# A minibinder against an archaeal MoaD/ThiS family protein

The starting design was a helical minibinder of 70 residues that laid three of its helices against the strands, loops and a helical segment of its target, an archaeal MoaD/ThiS family protein. All structures here were computed, and every verdict on binding came from a prediction rather than a measurement.

Target sequence: MGERMKVFVKLIAQVAEGIERLEFWVFLEENSTLGDLLKKLELERKIKIEWDKRNIVILINGRSAEFLGGVKAKLKDMDKIVIMPVAAGG

Starting binder sequence: PAWFRAIVRQLGDEELARALVDWMREVAASPDPEIRRRNREFARRVANVLLGGSERLHRSLIAYVEAGAQ

Predicted structure:
């Protein structure tokens, strides 16, 4: 309840039967970082994101989080976060 | 273009898709070769997830992104 911002998280996962999408809002304290968001996903939804640049893509408003500071990238209210585990299909 | 429509469909947000594609094209124009290399790898990973198994769509996206280096 002391949280003053929210971000929209979209998980796009390649599964055996195609692509699944899961979308939800995450409430955060002001000045939260991407790293803070990832911790909250694990705590609240049991979604553990072990970010390795080769097998997960994370976007902040369409831009690569890797170019924006990685886990230290600052988030803003109403940011759109896309997380795409990249399958090693071949 | 078909590759753009596919990205919009998978992201569910045309504004987000446009921001993503415009960003990749802007980064492709970087004078730093390491940044251009990282961007090419990023674009390939995005294509793998968002464009599925269509190599034609992959090549079209990559061609569009690389045209930004001119």

The end of the binder's first helix made backbone hydrogen bonds to target Lys10 and Arg21, and the following loop formed a salt bridge with target Lys80. The second helix ran along the target from Leu59 to Phe67. The third reached from target Glu66 and Phe67 across a hydrophobic surface that included target Val57 and Met84.

## The first two helices and their neighbours

The first variant changed tryptophan 23 to glutamine and histidine 58 to glutamine. The tryptophan had rested on target Arg63 and Phe67, while the histidine had no lasting partner on the target. The pair was predicted to stabilize the complex, and this design became the incumbent, the best so far and the basis for further mutations. Binder Gln23 lay against target Arg63 and Ser64 and hydrogen bonded to the latter's backbone, whereas binder Gln58 stayed out of contact. Satisfying a backbone polar group was a plausible benefit, although neither mutation was tested alone.

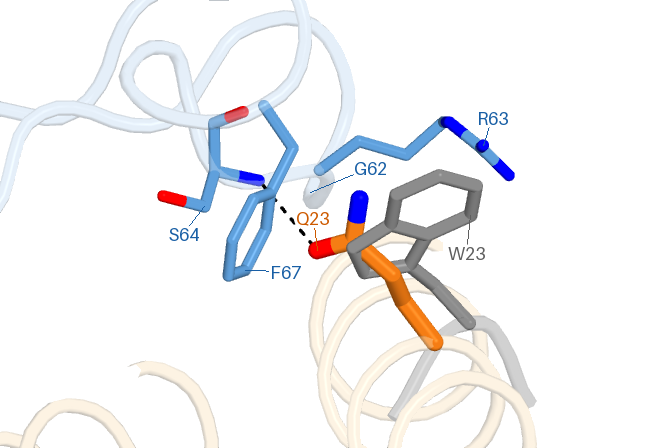
Tryptophan 23 to glutamine beside target Arg63, Ser64 and Phe67, with the old side chain gray, the new one orange and target residues blue. Only one of the repeated predictions is pictured each time, with dashes for its possible hydrogen bonds; the discussion ignores those that don't recur across predictions.

Next came leucine 11 to glutamine with phenylalanine 42 to serine. The leucine's backbone had bonded to target Lys10, and the phenylalanine had covered target Val57, Leu59 and Ser64. A large destabilization was predicted. Binder Gln11 only grazed target Leu59 and Gly62, while binder Ser42 hydrogen bonded to target Glu66 and touched target Phe67. Polar side chains probably made poor cover for the hydrophobic strands.

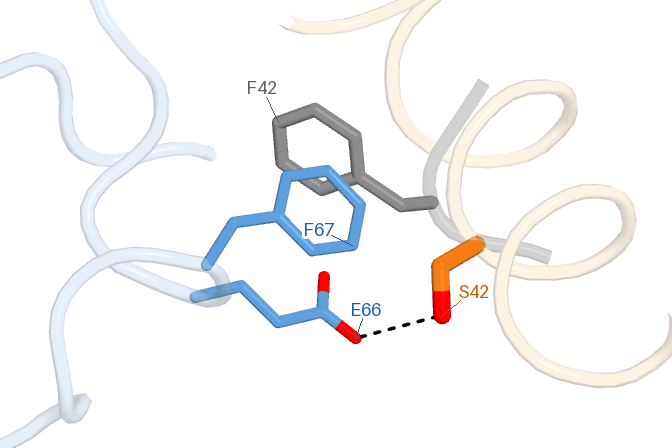
Phenylalanine 42 to serine near target Glu66 and Phe67, with the old binder laid onto the new pose.

Glutamine 10 to valine was paired with glutamate 41 to arginine. The glutamine had touched target Ile19 and bonded through its backbone to target Arg21; the glutamate had no steady contact. Predicted stability was essentially unchanged, and the incumbent stayed. Binder Val10 kept both interactions and added target Ile12, while binder Arg41 remained unengaged. The backbone bond needed no particular side chain, which may explain the tolerance.

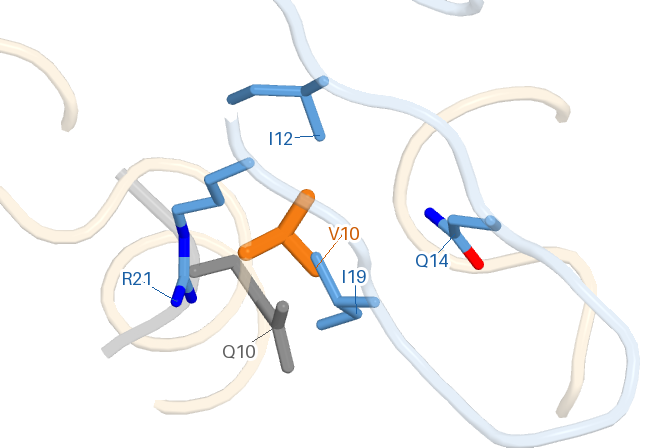
Glutamine 10 to valine among target Ile12, Gln14, Ile19 and Arg21.

Leucine 11 to tryptophan enlarged the residue whose backbone bonded to target Lys10. This mutation was predicted to destabilize the complex severely. The binder could no longer be placed with confidence, so new contacts could not be read; the indole may simply have been too bulky.

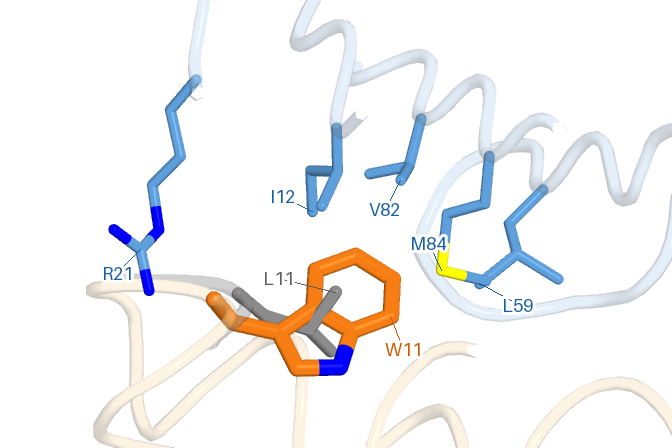
Leucine 11 to tryptophan with target Ile12, Leu59, Val82 and Met84.

Leucine 20 to valine shortened a residue that touched target Leu59 and shared a backbone hydrogen bond with target Gly62. The complex was predicted to be less stable. Valine still touched both residues but lacked the hydrogen bond, and binder Ala19 lost contact with target Gly62. The shorter, beta-branched side chain probably seated the helix less well.

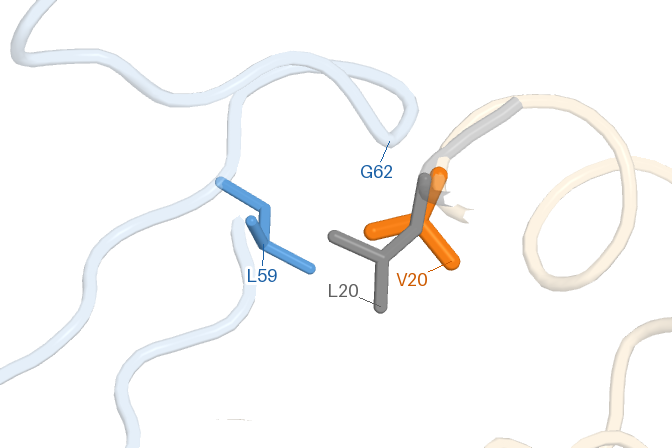
Leucine 20 to valine beside target Leu59 and Gly62.

## The third helix and the target's strands

Valine 49 to leucine and leucine 50 to phenylalanine were introduced together. Both old residues had touched target Met84, and the valine also met target Pro85. The combination was predicted to stabilize the complex, and both mutations entered the incumbent. Binder Leu49 contacted target Val57 and Pro85 and made a backbone hydrogen bond to target Gln14, while binder Phe50 stayed on target Met84. Larger nonpolar groups seemed to fill this patch better, though their separate shares were unknown.

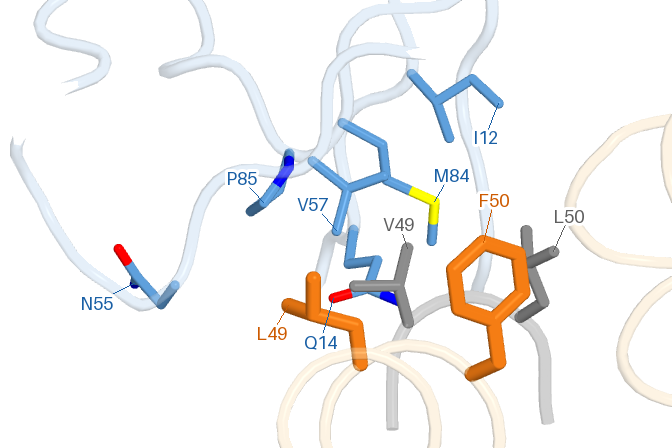
Valine 49 to leucine and leucine 50 to phenylalanine with target Gln14, Val57, Met84 and Pro85.

Phenylalanine 42 to alanine removed a ring that by then lay against target Val57, Ser64 and Phe67. The prediction was a strongly destabilized complex. Alanine scarcely reached target Glu66 and Phe67, and binder Arg38 lost its bond to the backbone of target Glu66. As the serine variant had suggested, this site appeared to need a large hydrophobic group.

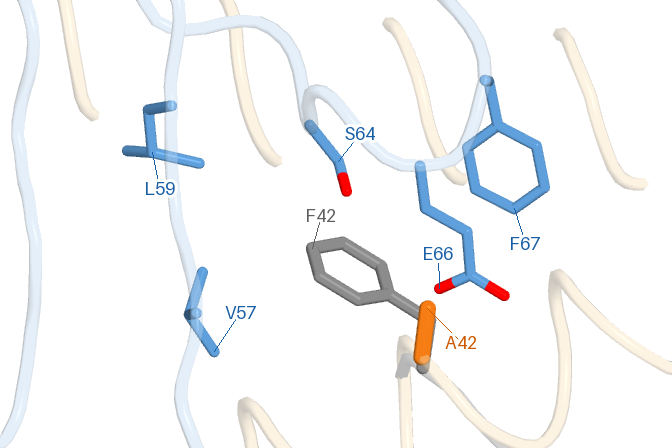
Phenylalanine 42 to alanine with target Val57, Ser64, Glu66 and Phe67.

Another variant combined arginine 38 to lysine with phenylalanine 50 to tyrosine. The arginine had held target Glu66 by a salt bridge and a hydrogen bond to its backbone while leaning on target Phe67; the phenylalanine had touched target Met84. Together the mutations were predicted to destabilize the complex greatly. No reliable binding arrangement emerged. Lysine cannot reproduce arginine's spread of hydrogen bond donors, and a tyrosine hydroxyl is costly to bury, so either could have been responsible.

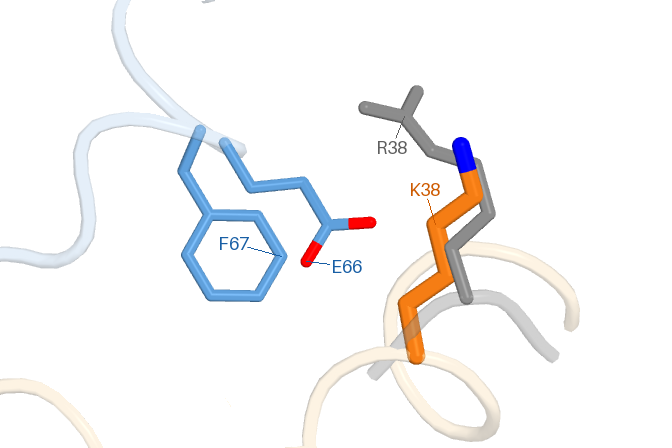
Arginine 38 to lysine beside target Glu66 and Phe67.

Leucine 11 to isoleucine was tried with leucine 16 to valine. The former leucine had touched target Leu59 and bonded to target Lys10, and the latter had met target Asn61, Gly62 and Lys80. Predicted stability fell sharply. Binder Ile11 retained only the backbone bond, and binder Val16 merely brushed the target. Branching nearer the backbone probably sacrificed leucine's reach at one or both sites.

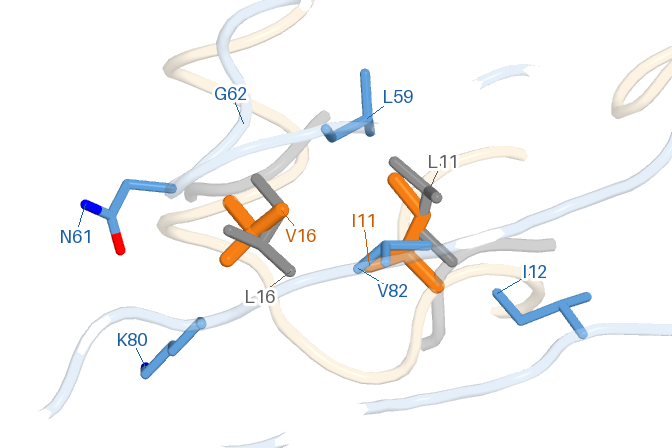
Leucine 11 to isoleucine and leucine 16 to valine with target Leu59, Asn61, Gly62, Lys80 and Val82.

Arginine 9 to tryptophan and arginine 38 to valine replaced, respectively, a backbone partner of target Arg21 and a side chain holding target Glu66 and Phe67. These mutations were predicted to destabilize the complex. Binder Trp9 kept its backbone bond and gained target Ile19, but binder Val38 retained only target Phe67. Losing the bonds to target Glu66 was a likely cost, though not an isolated one.

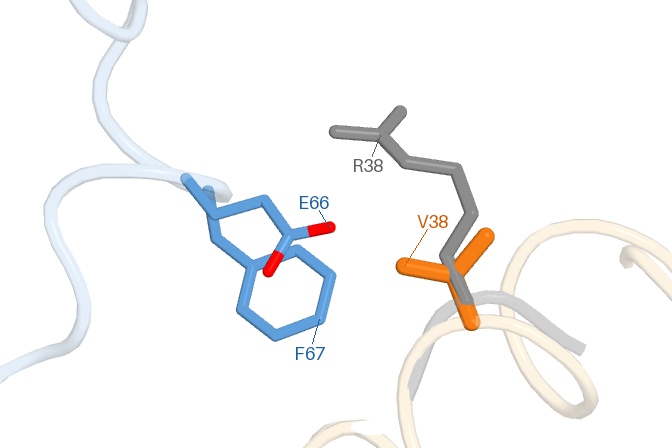
Arginine 38 to valine beside target Glu66 and Phe67.

Asparagine 39 to methionine accompanied leucine 49 to valine. The asparagine had just grazed target Phe67, while the leucine had engaged target Gln14, Val57 and Pro85. The modelled complex was much less stable. Binder Met39 settled on target Phe67, and binder Val49 touched target Asn55, Val57, Met84 and Pro85 without the bond to target Gln14. That loss may have contributed, but the contacts did not readily explain so large an effect.

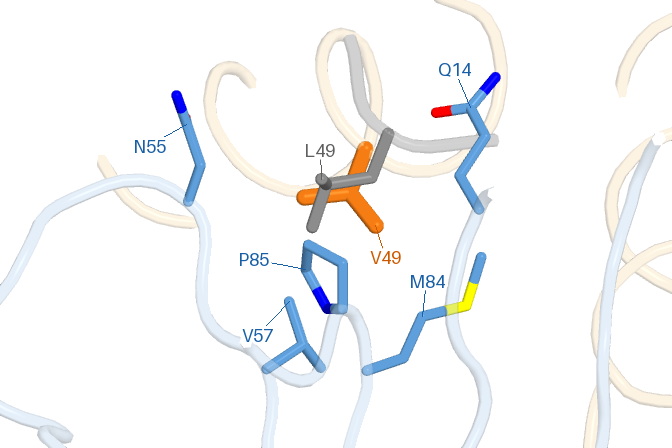
Leucine 49 to valine among target Gln14, Asn55, Val57, Met84 and Pro85.

## Around target Gly62, Phe67 and Pro85

Valine 27 to leucine lengthened a side chain of the second helix that rested on target Phe67. It was predicted to stabilize the complex and was carried into the incumbent. Leucine had the same partner, and no contacts changed elsewhere. A closer fit to the ring, or leucine's greater preference for helices, could have accounted for the gain.

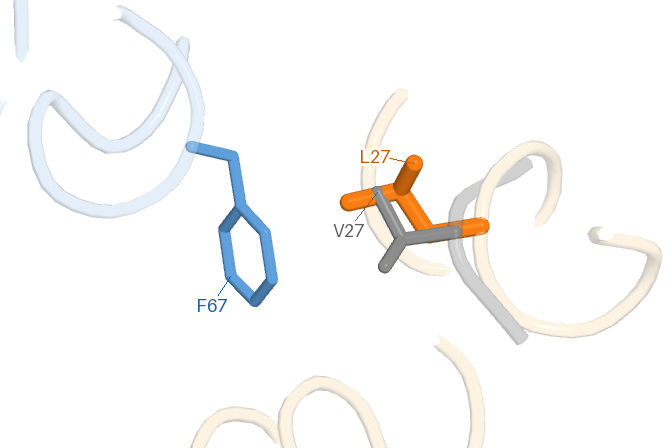
Valine 27 to leucine beside target Phe67.

Leucine 20 to tyrosine put an aromatic ring at the position facing target Leu59 and Gly62. Strong destabilization was predicted. Tyrosine preserved both local interactions, yet binder Arg45 no longer lay against target Asn55 and Val57. Accommodating the ring may have displaced the neighbouring helix.

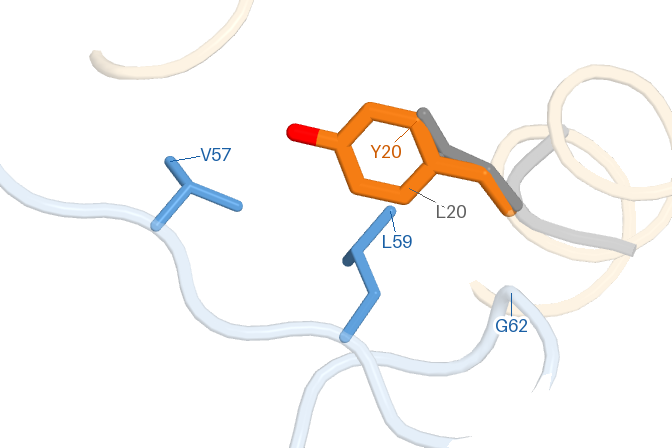
Leucine 20 to tyrosine with target Val57, Leu59 and Gly62.

Arginine 38 to tyrosine and asparagine 39 to lysine altered the residue bound to target Glu66 and Phe67, along with a neighbour that skimmed the same ring. This variant was predicted to destabilize the complex substantially. Binder Tyr38 hydrogen bonded to target Ser64 and touched both former partners without a salt bridge, while binder Lys39 found no steady partner. Binder Leu20 also lost its bond to target Gly62, suggesting a shift that spread across the interface.

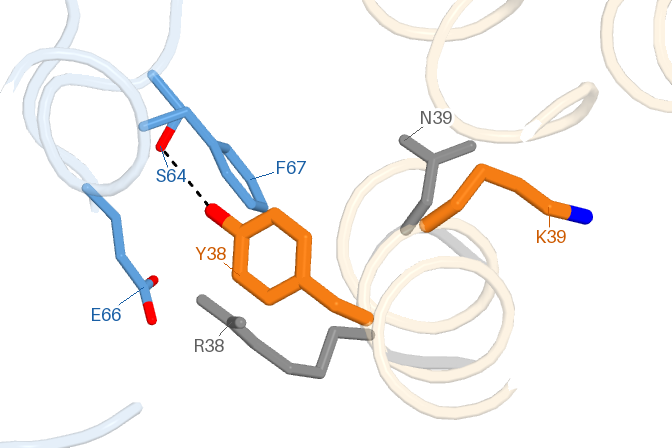
Arginine 38 to tyrosine and asparagine 39 to lysine near target Ser64, Glu66 and Phe67, with the old binder laid onto the new pose.

Leucine 20 to serine made the partner of target Leu59 and Gly62 small and polar. Predicted stability declined. Serine kept the backbone bond and added a hydrogen bond to the backbone of target Gly62, but it left target Leu59. With the valine and tyrosine results, this suggested a site fitted to leucine's size and shape.

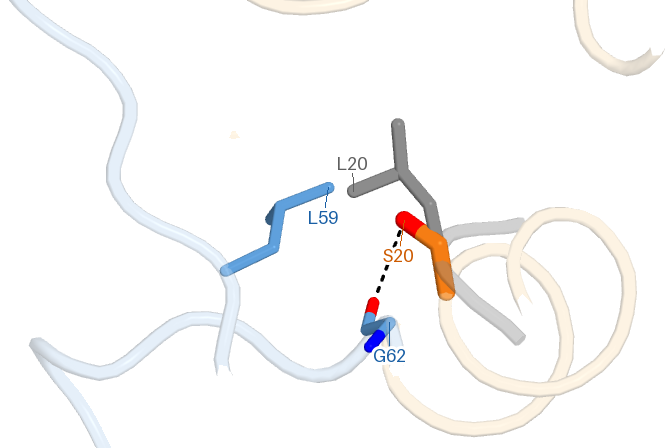
Leucine 20 to serine beside target Leu59 and Gly62.

Asparagine 39 to threonine came with leucine 49 to tyrosine. The asparagine had lightly touched target Phe67, and the leucine had met target Gln14, Val57 and Pro85. The pair was predicted to destabilize the complex heavily. Binder Thr39 remained marginal. Binder Tyr49 kept the bond to target Gln14, added one to the backbone of target Ile12, and lay on target Met84, Pro85 and Val86. Both it and binder Arg45 had left target Val57, a loss that perhaps outweighed the new contacts.

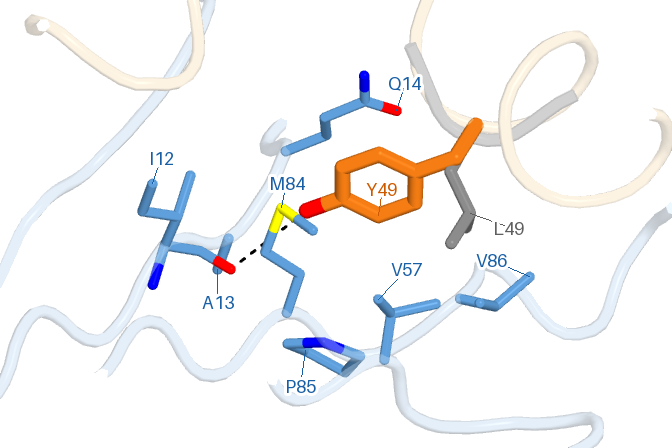
Leucine 49 to tyrosine with target Ile12, Gln14, Val57, Met84, Pro85 and Val86.

## The end of the first helix and its loop

Glutamine 10 to asparagine was combined with leucine 27 to threonine. The glutamine had bonded to target Gln14 and Arg21 and touched target Ile19 and Met84, while the leucine had covered target Phe67. A large loss of stability was predicted. Binder Asn10 kept only its backbone bond to target Arg21, and binder Thr27 lost steady contact. Both side chains were probably too short, and the blame could not be divided.

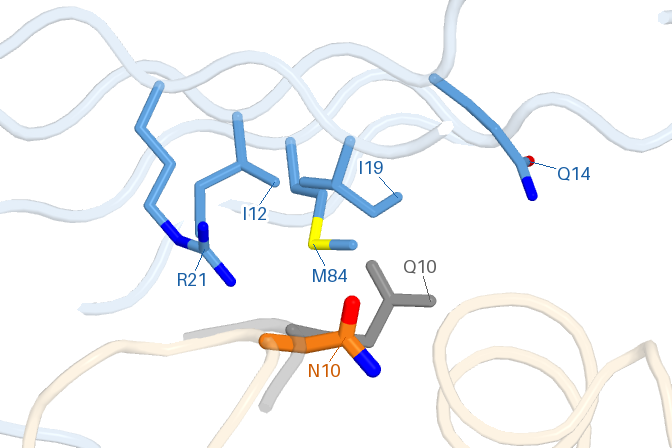
Glutamine 10 to asparagine among target Gln14, Ile19, Arg21 and Met84.

Aspartate 13 to leucine replaced the loop residue that formed a salt bridge with target Lys80. The mutation was predicted to destabilize the complex. Leucine still lay against the lysine, but nonpolar contact apparently did not repay the loss of the charge pair.

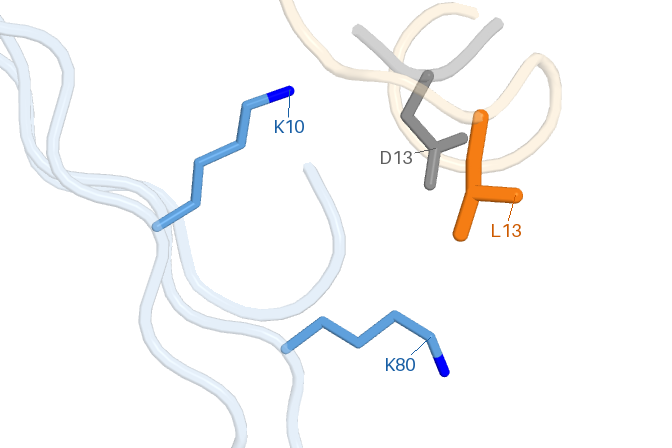
Aspartate 13 to leucine near target Lys10 and Lys80.

Glutamine 10 to tryptophan enlarged the residue that met target Gln14, Ile19, Arg21 and Met84. It was predicted to leave stability about the same, so the incumbent was retained. Tryptophan kept the backbone bond and spread over target Ile12, Gln14, Ile19 and Met84, but neither it nor binder Leu49 hydrogen bonded to target Gln14. Added nonpolar contact may have balanced the lost bonds.

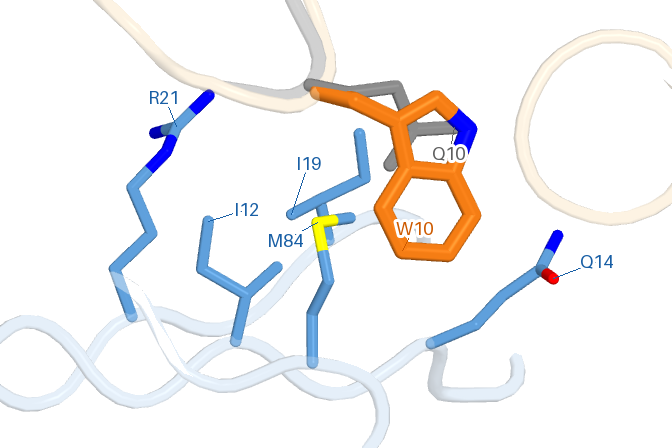
Glutamine 10 to tryptophan among target Ile12, Gln14, Ile19, Arg21 and Met84.

## The interface as a whole

The best design carried tryptophan 23 to glutamine, valine 27 to leucine, valine 49 to leucine, leucine 50 to phenylalanine and histidine 58 to glutamine. Its interface was modelled with confidence, and its complex was predicted to be far more stable than the starting one.

Final binder sequence: PAWFRAIVRQLGDEELARALVDQMRELAASPDPEIRRRNREFARRVANLFLGGSERLQRSLIAYVEAGAQ

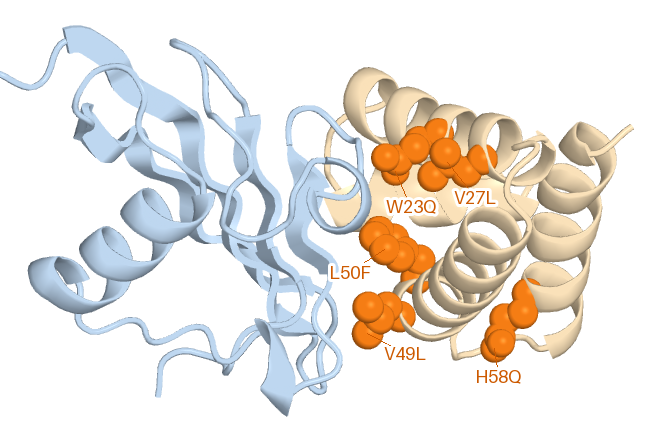
The final complex, with the target pale blue, the binder pale orange and side chains that differ from the start as orange spheres.

The predictions favored a closely fitted hydrophobic centre: binder Leu11 on target Leu59 and Val82, binder Leu20 on target Leu59, binder Phe42 between target Val57 and Phe67, and binder Leu27 on target Phe67. Leucines at binder positions 16 and 49, phenylalanine at 50 and glutamine at 23 were also favored, on the evidence of paired mutations. Around this centre, the preferred designs matched charges, with binder Asp13 facing target Lys80 and, again judged from pairs, binder Arg38 facing target Glu66. Binder position 10 accepted glutamine, valine or tryptophan.

In the binder, the predictions disfavored the aromatic rings tried at positions 11, 20 and probably 49, small side chains at 42, shorter or beta-branched substitutes for the interface leucines, and removal of the salt bridges at 13 and 38. They favored side chains of fitting length and shape, and an extra hydrogen bond did not appear to make up for lost hydrophobic fit.